The target was the TonB C-terminal domain-containing protein of Mucilaginibacter psychrotolerans.

Target sequence: MDFLRNNIKYPQGARESGIQGTVFLTFVIEPDGKLSNIKVLRGIGGGCDEEAIRIISLMPPWKPGKQFGKPVRVQFNLPIRFLLQG

Starting minibinder: SFIEKVKELVEKLKEENGNEFPPPGMILELKDGELTLKADKKPYIAPKGYTAKVSIRYEGDDVIMVVTLIDENGEEETIEQDITAFFKFVLQ

Predicted complex (target, then binder):
Amino acid sequence: MDFLRNNIKYPQGARESGIQGTVFLTFVIEPDGKLSNIKVLRGIGGGCDEEAIRIISLMPPWKPGKQFGKPVRVQFNLPIRFLLQG
Amino acid sequence: SFIEKVKELVEKLKEENGNEFPPPGMILELKDGELTLKADKKPYIAPKGYTAKVSIRYEGDDVIMVVTLIDENGEEETIEQDITAFFKFVLQ
């Protein structure tokens, strides 16, 4: 059973309007492993930007980045592509 | 095993990306209610004034992205980010 399939949805308004494309997200992995500063660098609208942010929140906890063995903040960029298939 | 599945996926992404694999070169694709991992043909974008080398190393069940930043003088700094959570999410 694919849990992602049950929890991730193409926004109905975007589907009906034929909106597709790539939402470019960025977020920061903090030294304590929490995600912060989640932003849409470039969106496509239709509810896709909001769904992309929601998808990020489904990830399990992250471990922090390290430099010379010390926890550091790391910025991560993640494109999420929304495609329609007729 | 989890790590073997990750290694297979990483090799597939390398092939899709011309045998170059930086983890920031990945796209999550939502199609027909399925979320899949695809190669992003755009390279990792280093901070201004730097170039970057990106690789993956494995430590037990952990997947670690290794980013080496090289400044204009050739000085190197290495940052490691555990990306295990991302792969657990993608493979589940």
């Amino acid at each position: 059973m694919d849990f992602l399939r049950n929890n991730i949805k193409y926004p109905q308004g975007a589907r009906e309007s034929g909106i597709q494309g790539t939402v470019f997200l960025t977020f920061v992995i903090e030294p304590d492993g929490k995600l912060s500063n989640i932003k849409v660098l470039r969106g496509i609208g239709g509810g896709c930007d909001e769904e992309a942010i929601r998808i990020i929140s489904l990830m399990p906890p992250w471990k922090p980045g390290k430099q010379f063995g010390k926890p550091v903040r790391v910025q991560f960029n993640l494109p999420i592509r929304f495609l329609l298939q007729g | 095993s989890f790590i073997e599945k990750v290694k297979e996926l990483v090799e597939k992404l390398k092939e899709e990306n011309g045998n170059e694999f930086p983890p920031p070169g990945m796209i999550l694709e939502l199609k027909d209610g399925e979320l899949t991992l695809k190669a992003d043909k755009k390279p990792y974008i280093a901070p201004k004034g730097y170039t970057a080398k990106v690789s993956i190393r494995y430590e037990g069940d952990d997947v670690i992205m290794v980013v080496t930043l090289i400044d204009e003088n050739g000085e190197e700094e290495t940052i490691e980010q555990d990306i295990t959570a991302f792969f657990k999410f993608v493979l589940q």

All structures and binding effects here were predicted by computation, not measured in a laboratory.

The first mutant was A85L+F86A. In the binder's second helix, Ala85 touched the target's Pro60 and Trp62, and Phe86 touched Trp62 and Leu78. With these replacements, predicted affinity fell. Leu85 added target Met1 and Ala86 traded Leu78 for Phe76, but the binder shifted. Alanine may have left a hydrophobic space underfilled, or leucine may have crowded its neighbours.

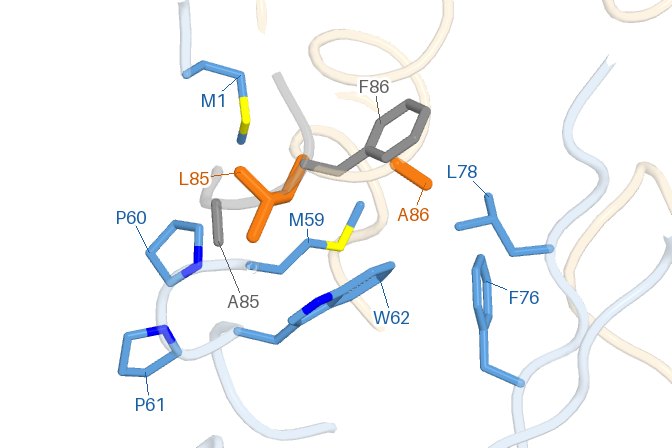
A85L+F86A near target Pro60, Trp62 and Leu78, with old side chains gray, new ones orange and target residues blue. Here and below, any dashes link polar atoms that lie close in one sampled model; the text counts only contacts that most of the models share.

In M26Y+E34K, binder Met26 had grazed target Leu78 and Pro79, while Glu34 formed a salt bridge with Arg5. The target was predicted to find this an essentially unchanged partner. Tyr26 stayed peripheral and Lys34 made no lasting contact, so the bridge appeared dispensable.

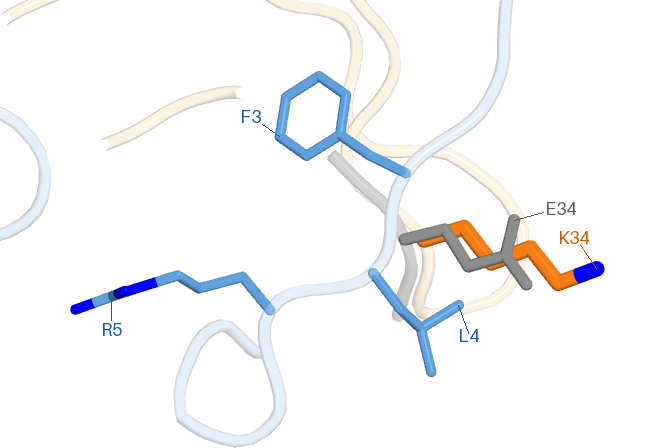
E34K beside target Leu4 and Arg5.

L28F+D62S altered Leu28, in the binder's first strand, which packed against target Leu78 and Ile80 and made backbone hydrogen bonds to Pro79 and Arg81. Binder Asp62 formed a salt bridge with Lys63. Predicted affinity went down. Phe28 kept leucine's contacts, while Ser62 only brushed Lys63. Either the bulkier ring or the lost bridge could have been responsible.

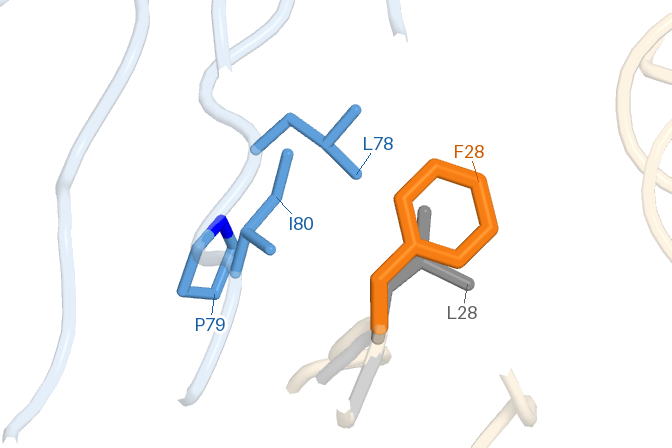
L28F against target Leu78, Pro79 and Ile80.

K48D+D62S paired the same replacement of Asp62 with one at Lys48, a binder loop residue without steady target contact. The modelled complex was about as stable as before. Asp48 made no contact either, and the Lys63 bridge was again lost, which pointed to Phe28 as the previous mutant's likelier problem.

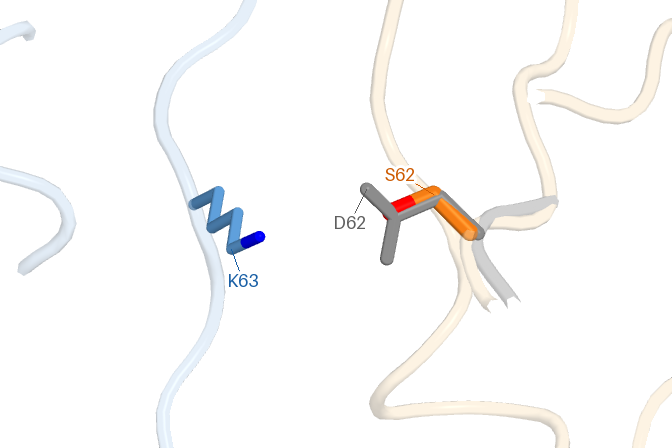
D62S beside target Lys63.

E29K+F89H changed binder Glu29, salt-bridged to target Arg81, and Phe89, which nestled among Leu4, Ile55, Leu58 and Met59. The working design, still the starting sequence, remained the better predicted binder. His89 kept part of that patch, but the first strand slid, bringing Lys29 to target Gln75. Repulsion from Arg81 or a polar ring in hydrophobic surroundings could have contributed.

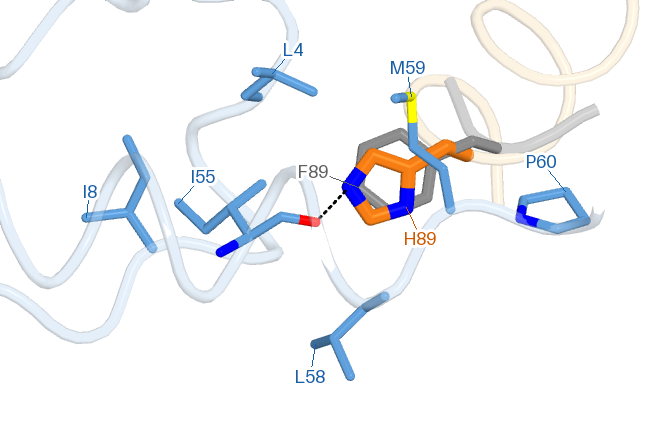
F89H among target Leu4, Ile55, Leu58 and Met59.

In T78I+F86L, binder Thr78 had skimmed target Lys66 and Gln67, and Phe86 lay against Trp62 and Leu78. Predicted affinity rose, and this mutant became the working design. Ile78 remained marginal and Leu86 touched Trp62, while binder Ile83 gained target Phe76 and Phe89 gained Pro60. The smaller leucine may have let its neighbours settle closer, though isoleucine could also have favored its strand.

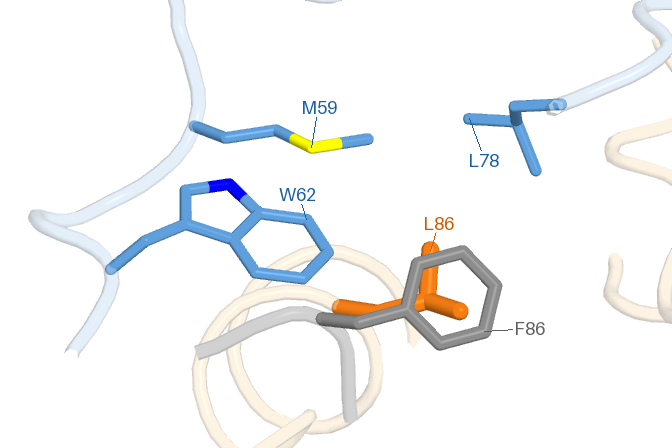
F86L near target Met59, Trp62 and Leu78.

E80W+K88G replaced binder Glu80, whose backbone hydrogen-bonded to target Lys66, and helical Lys88, which scarcely reached Pro60. The target was expected to find this a far looser partner. No reliable bound arrangement emerged, so contacts offered no explanation. Glycine may have destabilized the helix, or tryptophan may have disturbed the strand pairing.

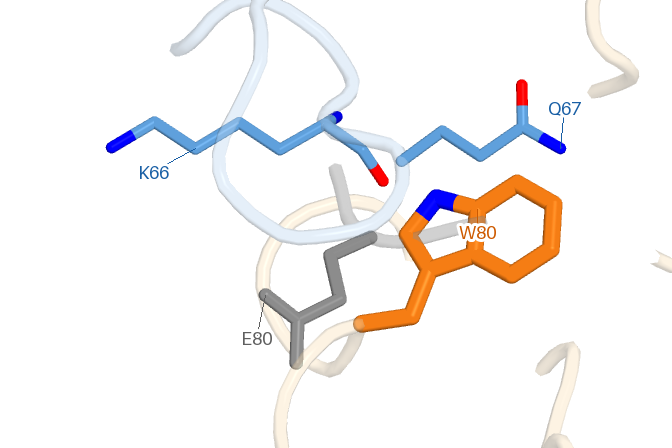
E80W beside target Lys66 and Gln67.

L28N+Q92L changed binder Leu28, seated on target Leu78 and Ile80, and terminal Gln92, which lightly touched Met1, Asp2 and Arg5. Predicted affinity dropped sharply. Leu92 only grazed Asp2, while the first strand slipped and Asn28 paired with the backbone of target Gln75. A polar side chain probably could not hold leucine's hydrophobic seat.

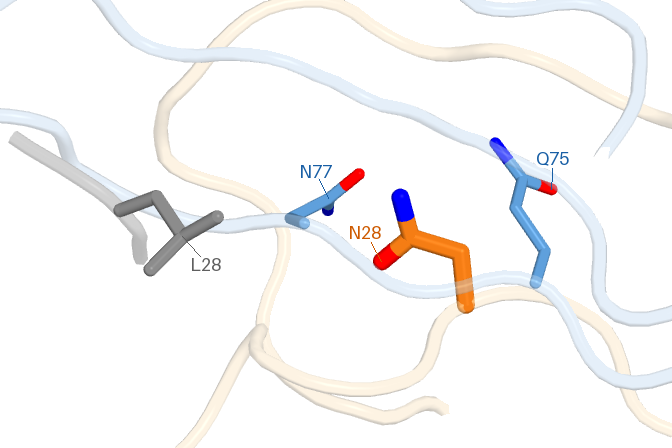
L28N near target Gln75 and Asn77, with the old binder laid onto the new pose.

In Q81M+I83L, binder Gln81 had packed against target Ile29 and Val74 and hydrogen-bonded to the Lys63 and Gly65 backbone, while Ile83 touched Trp62 and Phe76. The complex was computed to be roughly as stable as before. Both new residues leaned on Phe76, so hydrophobic packing may have offset the lost hydrogen bonds.

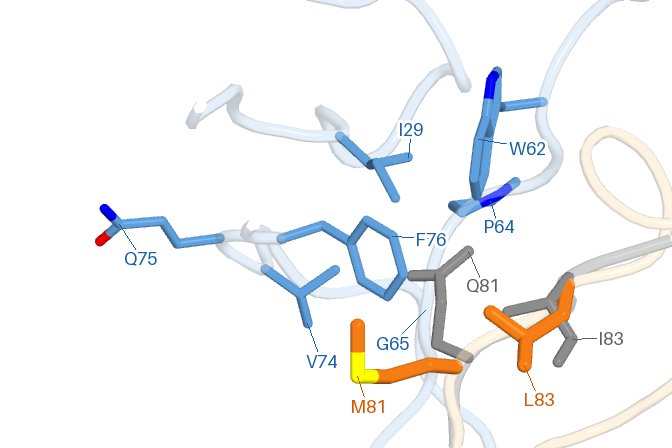
Q81M+I83L near target Ile29, Trp62, Val74 and Phe76.

Q81E+F89Y revisited that hydrogen-bonding glutamine along with binder Phe89, by then touching target Arg5, Ile8, Ile55, Leu58, Met59 and Pro60. The working design kept its predicted advantage. Tyr89 retained most of these contacts and hydrogen-bonded to the Ile55 backbone, whereas Glu81 kept only Val74. Burying a charge or a hydroxyl may have been costly, since both must shed water.

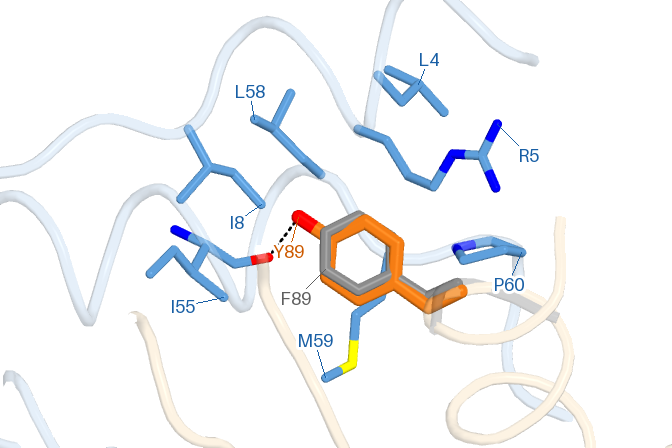
F89Y among target Ile8, Ile55, Leu58, Met59 and Pro60.

M26I+D62R altered binder Met26, at the fringe of target Leu78 and Pro79, and Asp62, the salt-bridge partner of Lys63. Predicted affinity held about steady. Ile26 stayed at the fringe, and Arg62 put a positive charge near Lys63, again suggesting that this charge pairing mattered little.

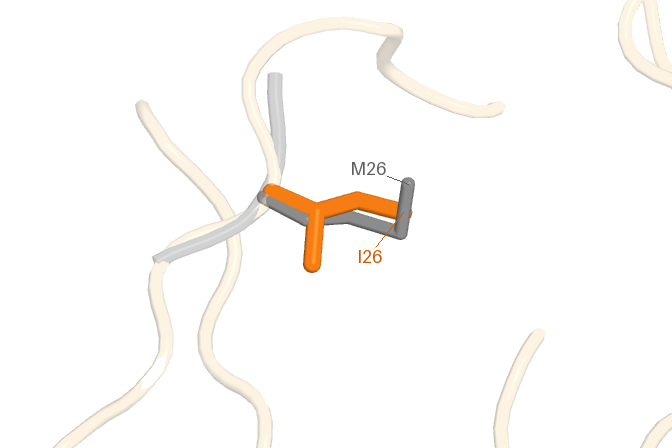
M26I, with no target residue close enough to be drawn.

In L28Q+E77V, binder Leu28 had rested on target Leu78 and Ile80, while Glu77 hardly reached Gln67. The target was predicted to find this a looser partner. Val77 remained marginal, but the strand slipped and Gln28 paired with target Gln75. The resemblance to Asn28 suggested that hydrophobic packing here kept the strand in register.

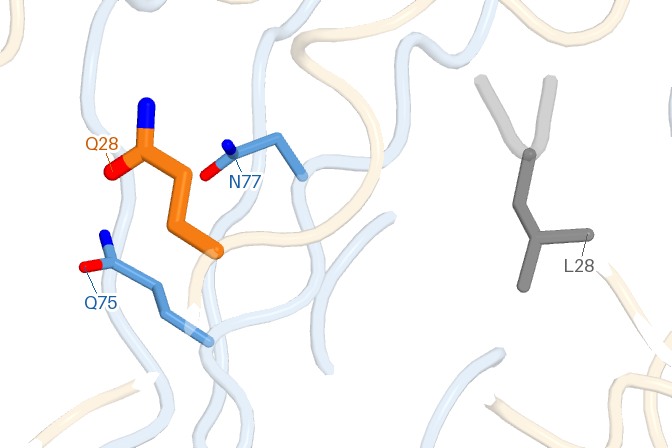
L28Q near target Gln75 and Asn77, with the old binder laid onto the new pose.

L35K+F89D replaced binder Leu35, in slight contact with target Arg5 and Ile8, and Phe89, on the patch around Ile55 and Met59. Predicted affinity went down steeply, and the binder could not be placed with confidence. Aspartate probably suited that nonpolar patch badly, although Lys35 may also have disturbed the binder's fold.

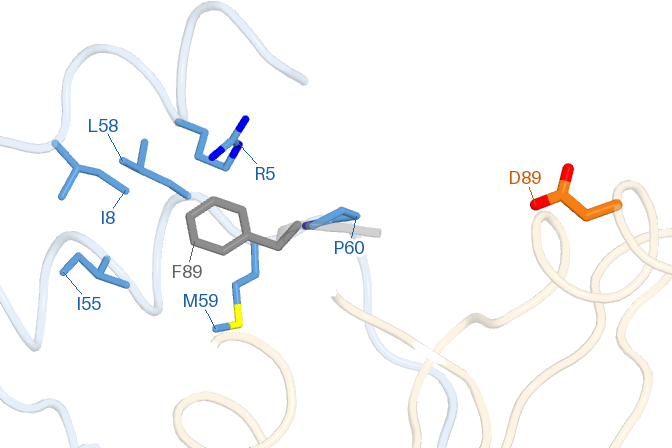
F89D near target Ile8, Ile55 and Met59, with the mutant laid onto the earlier design's pose.

In E29H+K31R, binder Glu29 had touched target Leu83 and formed a salt bridge with Arg81, while Lys31 lay on Leu83. The modelled complex was about equally stable. Both new residues preserved the packing, so the lost bridge seemed inessential.

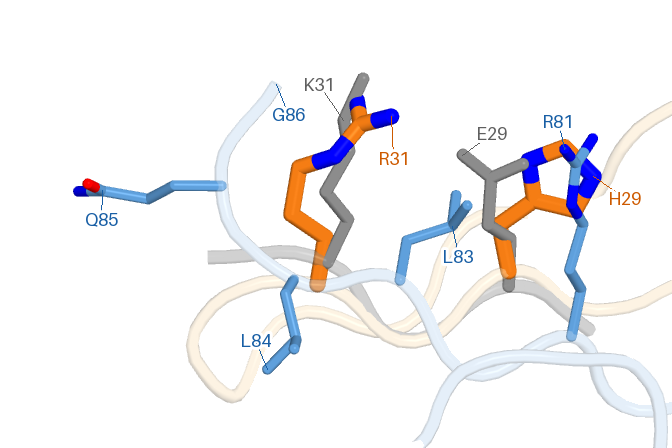
E29H+K31R beside target Arg81, Leu83 and Gln85.

S1D+L86F changed binder Ser1, which had no steady target contact, and Leu86, which touched Trp62. The working design was again predicted to bind better. Asp1 made no contact. Phe86 regained Leu78, but Ile83 lost target Phe76 and Phe89 lost Pro60. This reversal of the earlier gains supported leucine as the better fit at 86.

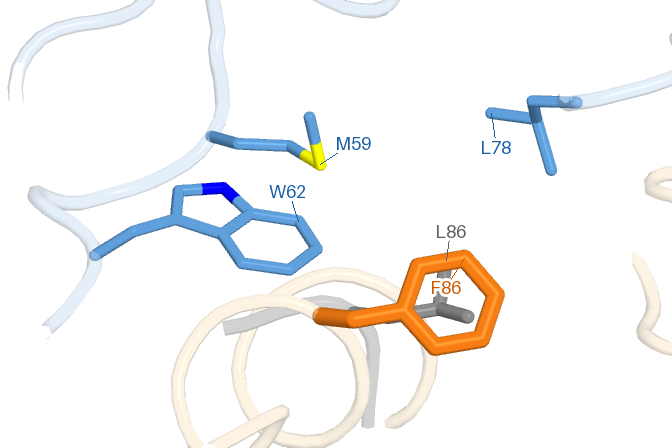
L86F near target Met59, Trp62 and Leu78.

I27M+K42Q replaced binder Ile27, packed against target Pro79 and Arg81, and Lys42, a loop residue with no lasting target contact. Predicted affinity rose, and this mutant became the working design. Met27 kept the same partners, Gln42 made no contact, and binder Glu77 hydrogen-bonded to Gln67. Flexible methionine may have fitted better, but the contacts did not clearly explain the gain or separate the replacements.

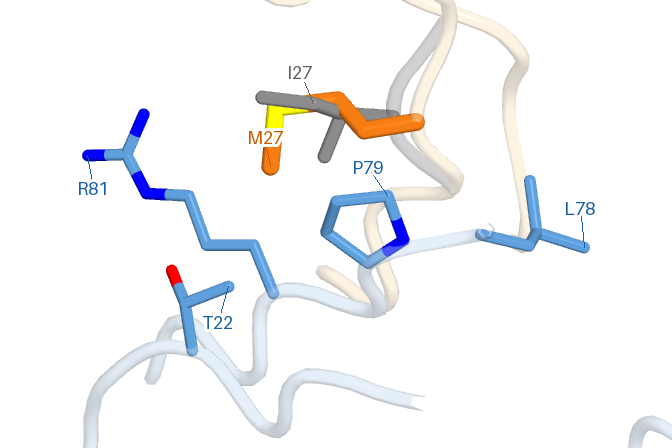
I27M near target Thr22, Pro79 and Arg81.

The best design overall carried I27M+K42Q+T78I+F86L and was predicted to bind far better than the start, with a confidently modelled interface.

Final sequence: SFIEKVKELVEKLKEENGNEFPPPGMMLELKDGELTLKADKQPYIAPKGYTAKVSIRYEGDDVIMVVTLIDENGEEEIIEQDITALFKFVLQ

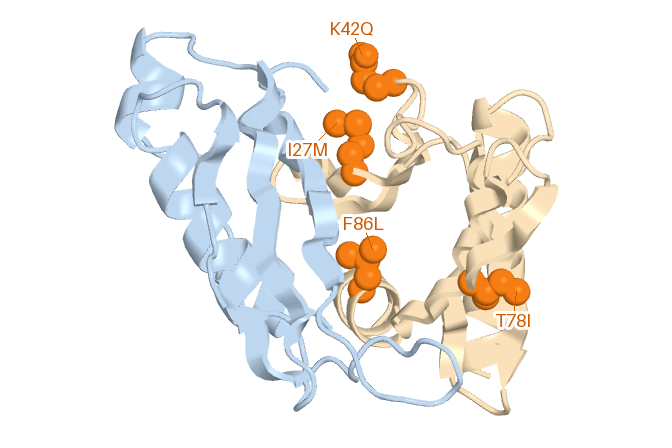
The final complex, with the target pale blue, the binder pale orange and side chains differing from the start as orange spheres.

The predictions favored a binder that paired its backbone with the target at Pro79 to Leu83 and at Lys66, supported by well-sized hydrophobic side chains. Binder position 28 did best with leucine against Leu78 and Ile80, with Leu30 packing nearby on Ile8, Tyr10 and Phe82. Leucine was preferred at 86, beside Trp62, and phenylalanine at 89, against Ile55, Leu58 and Met59. Methionine suited 27, although it was never tested alone, and glutamine or methionine served at 81.

The salt bridges from binder positions 29, 34 and 62 looked optional. The predictions argued against polar or aromatic replacements at 28, polar or charged ones at 89, and alanine or phenylalanine at 86. Glu81, and Trp80 together with Gly88, also warranted caution. Because replacements came in pairs, these preferences remained inferences, strongest where several mutants agreed.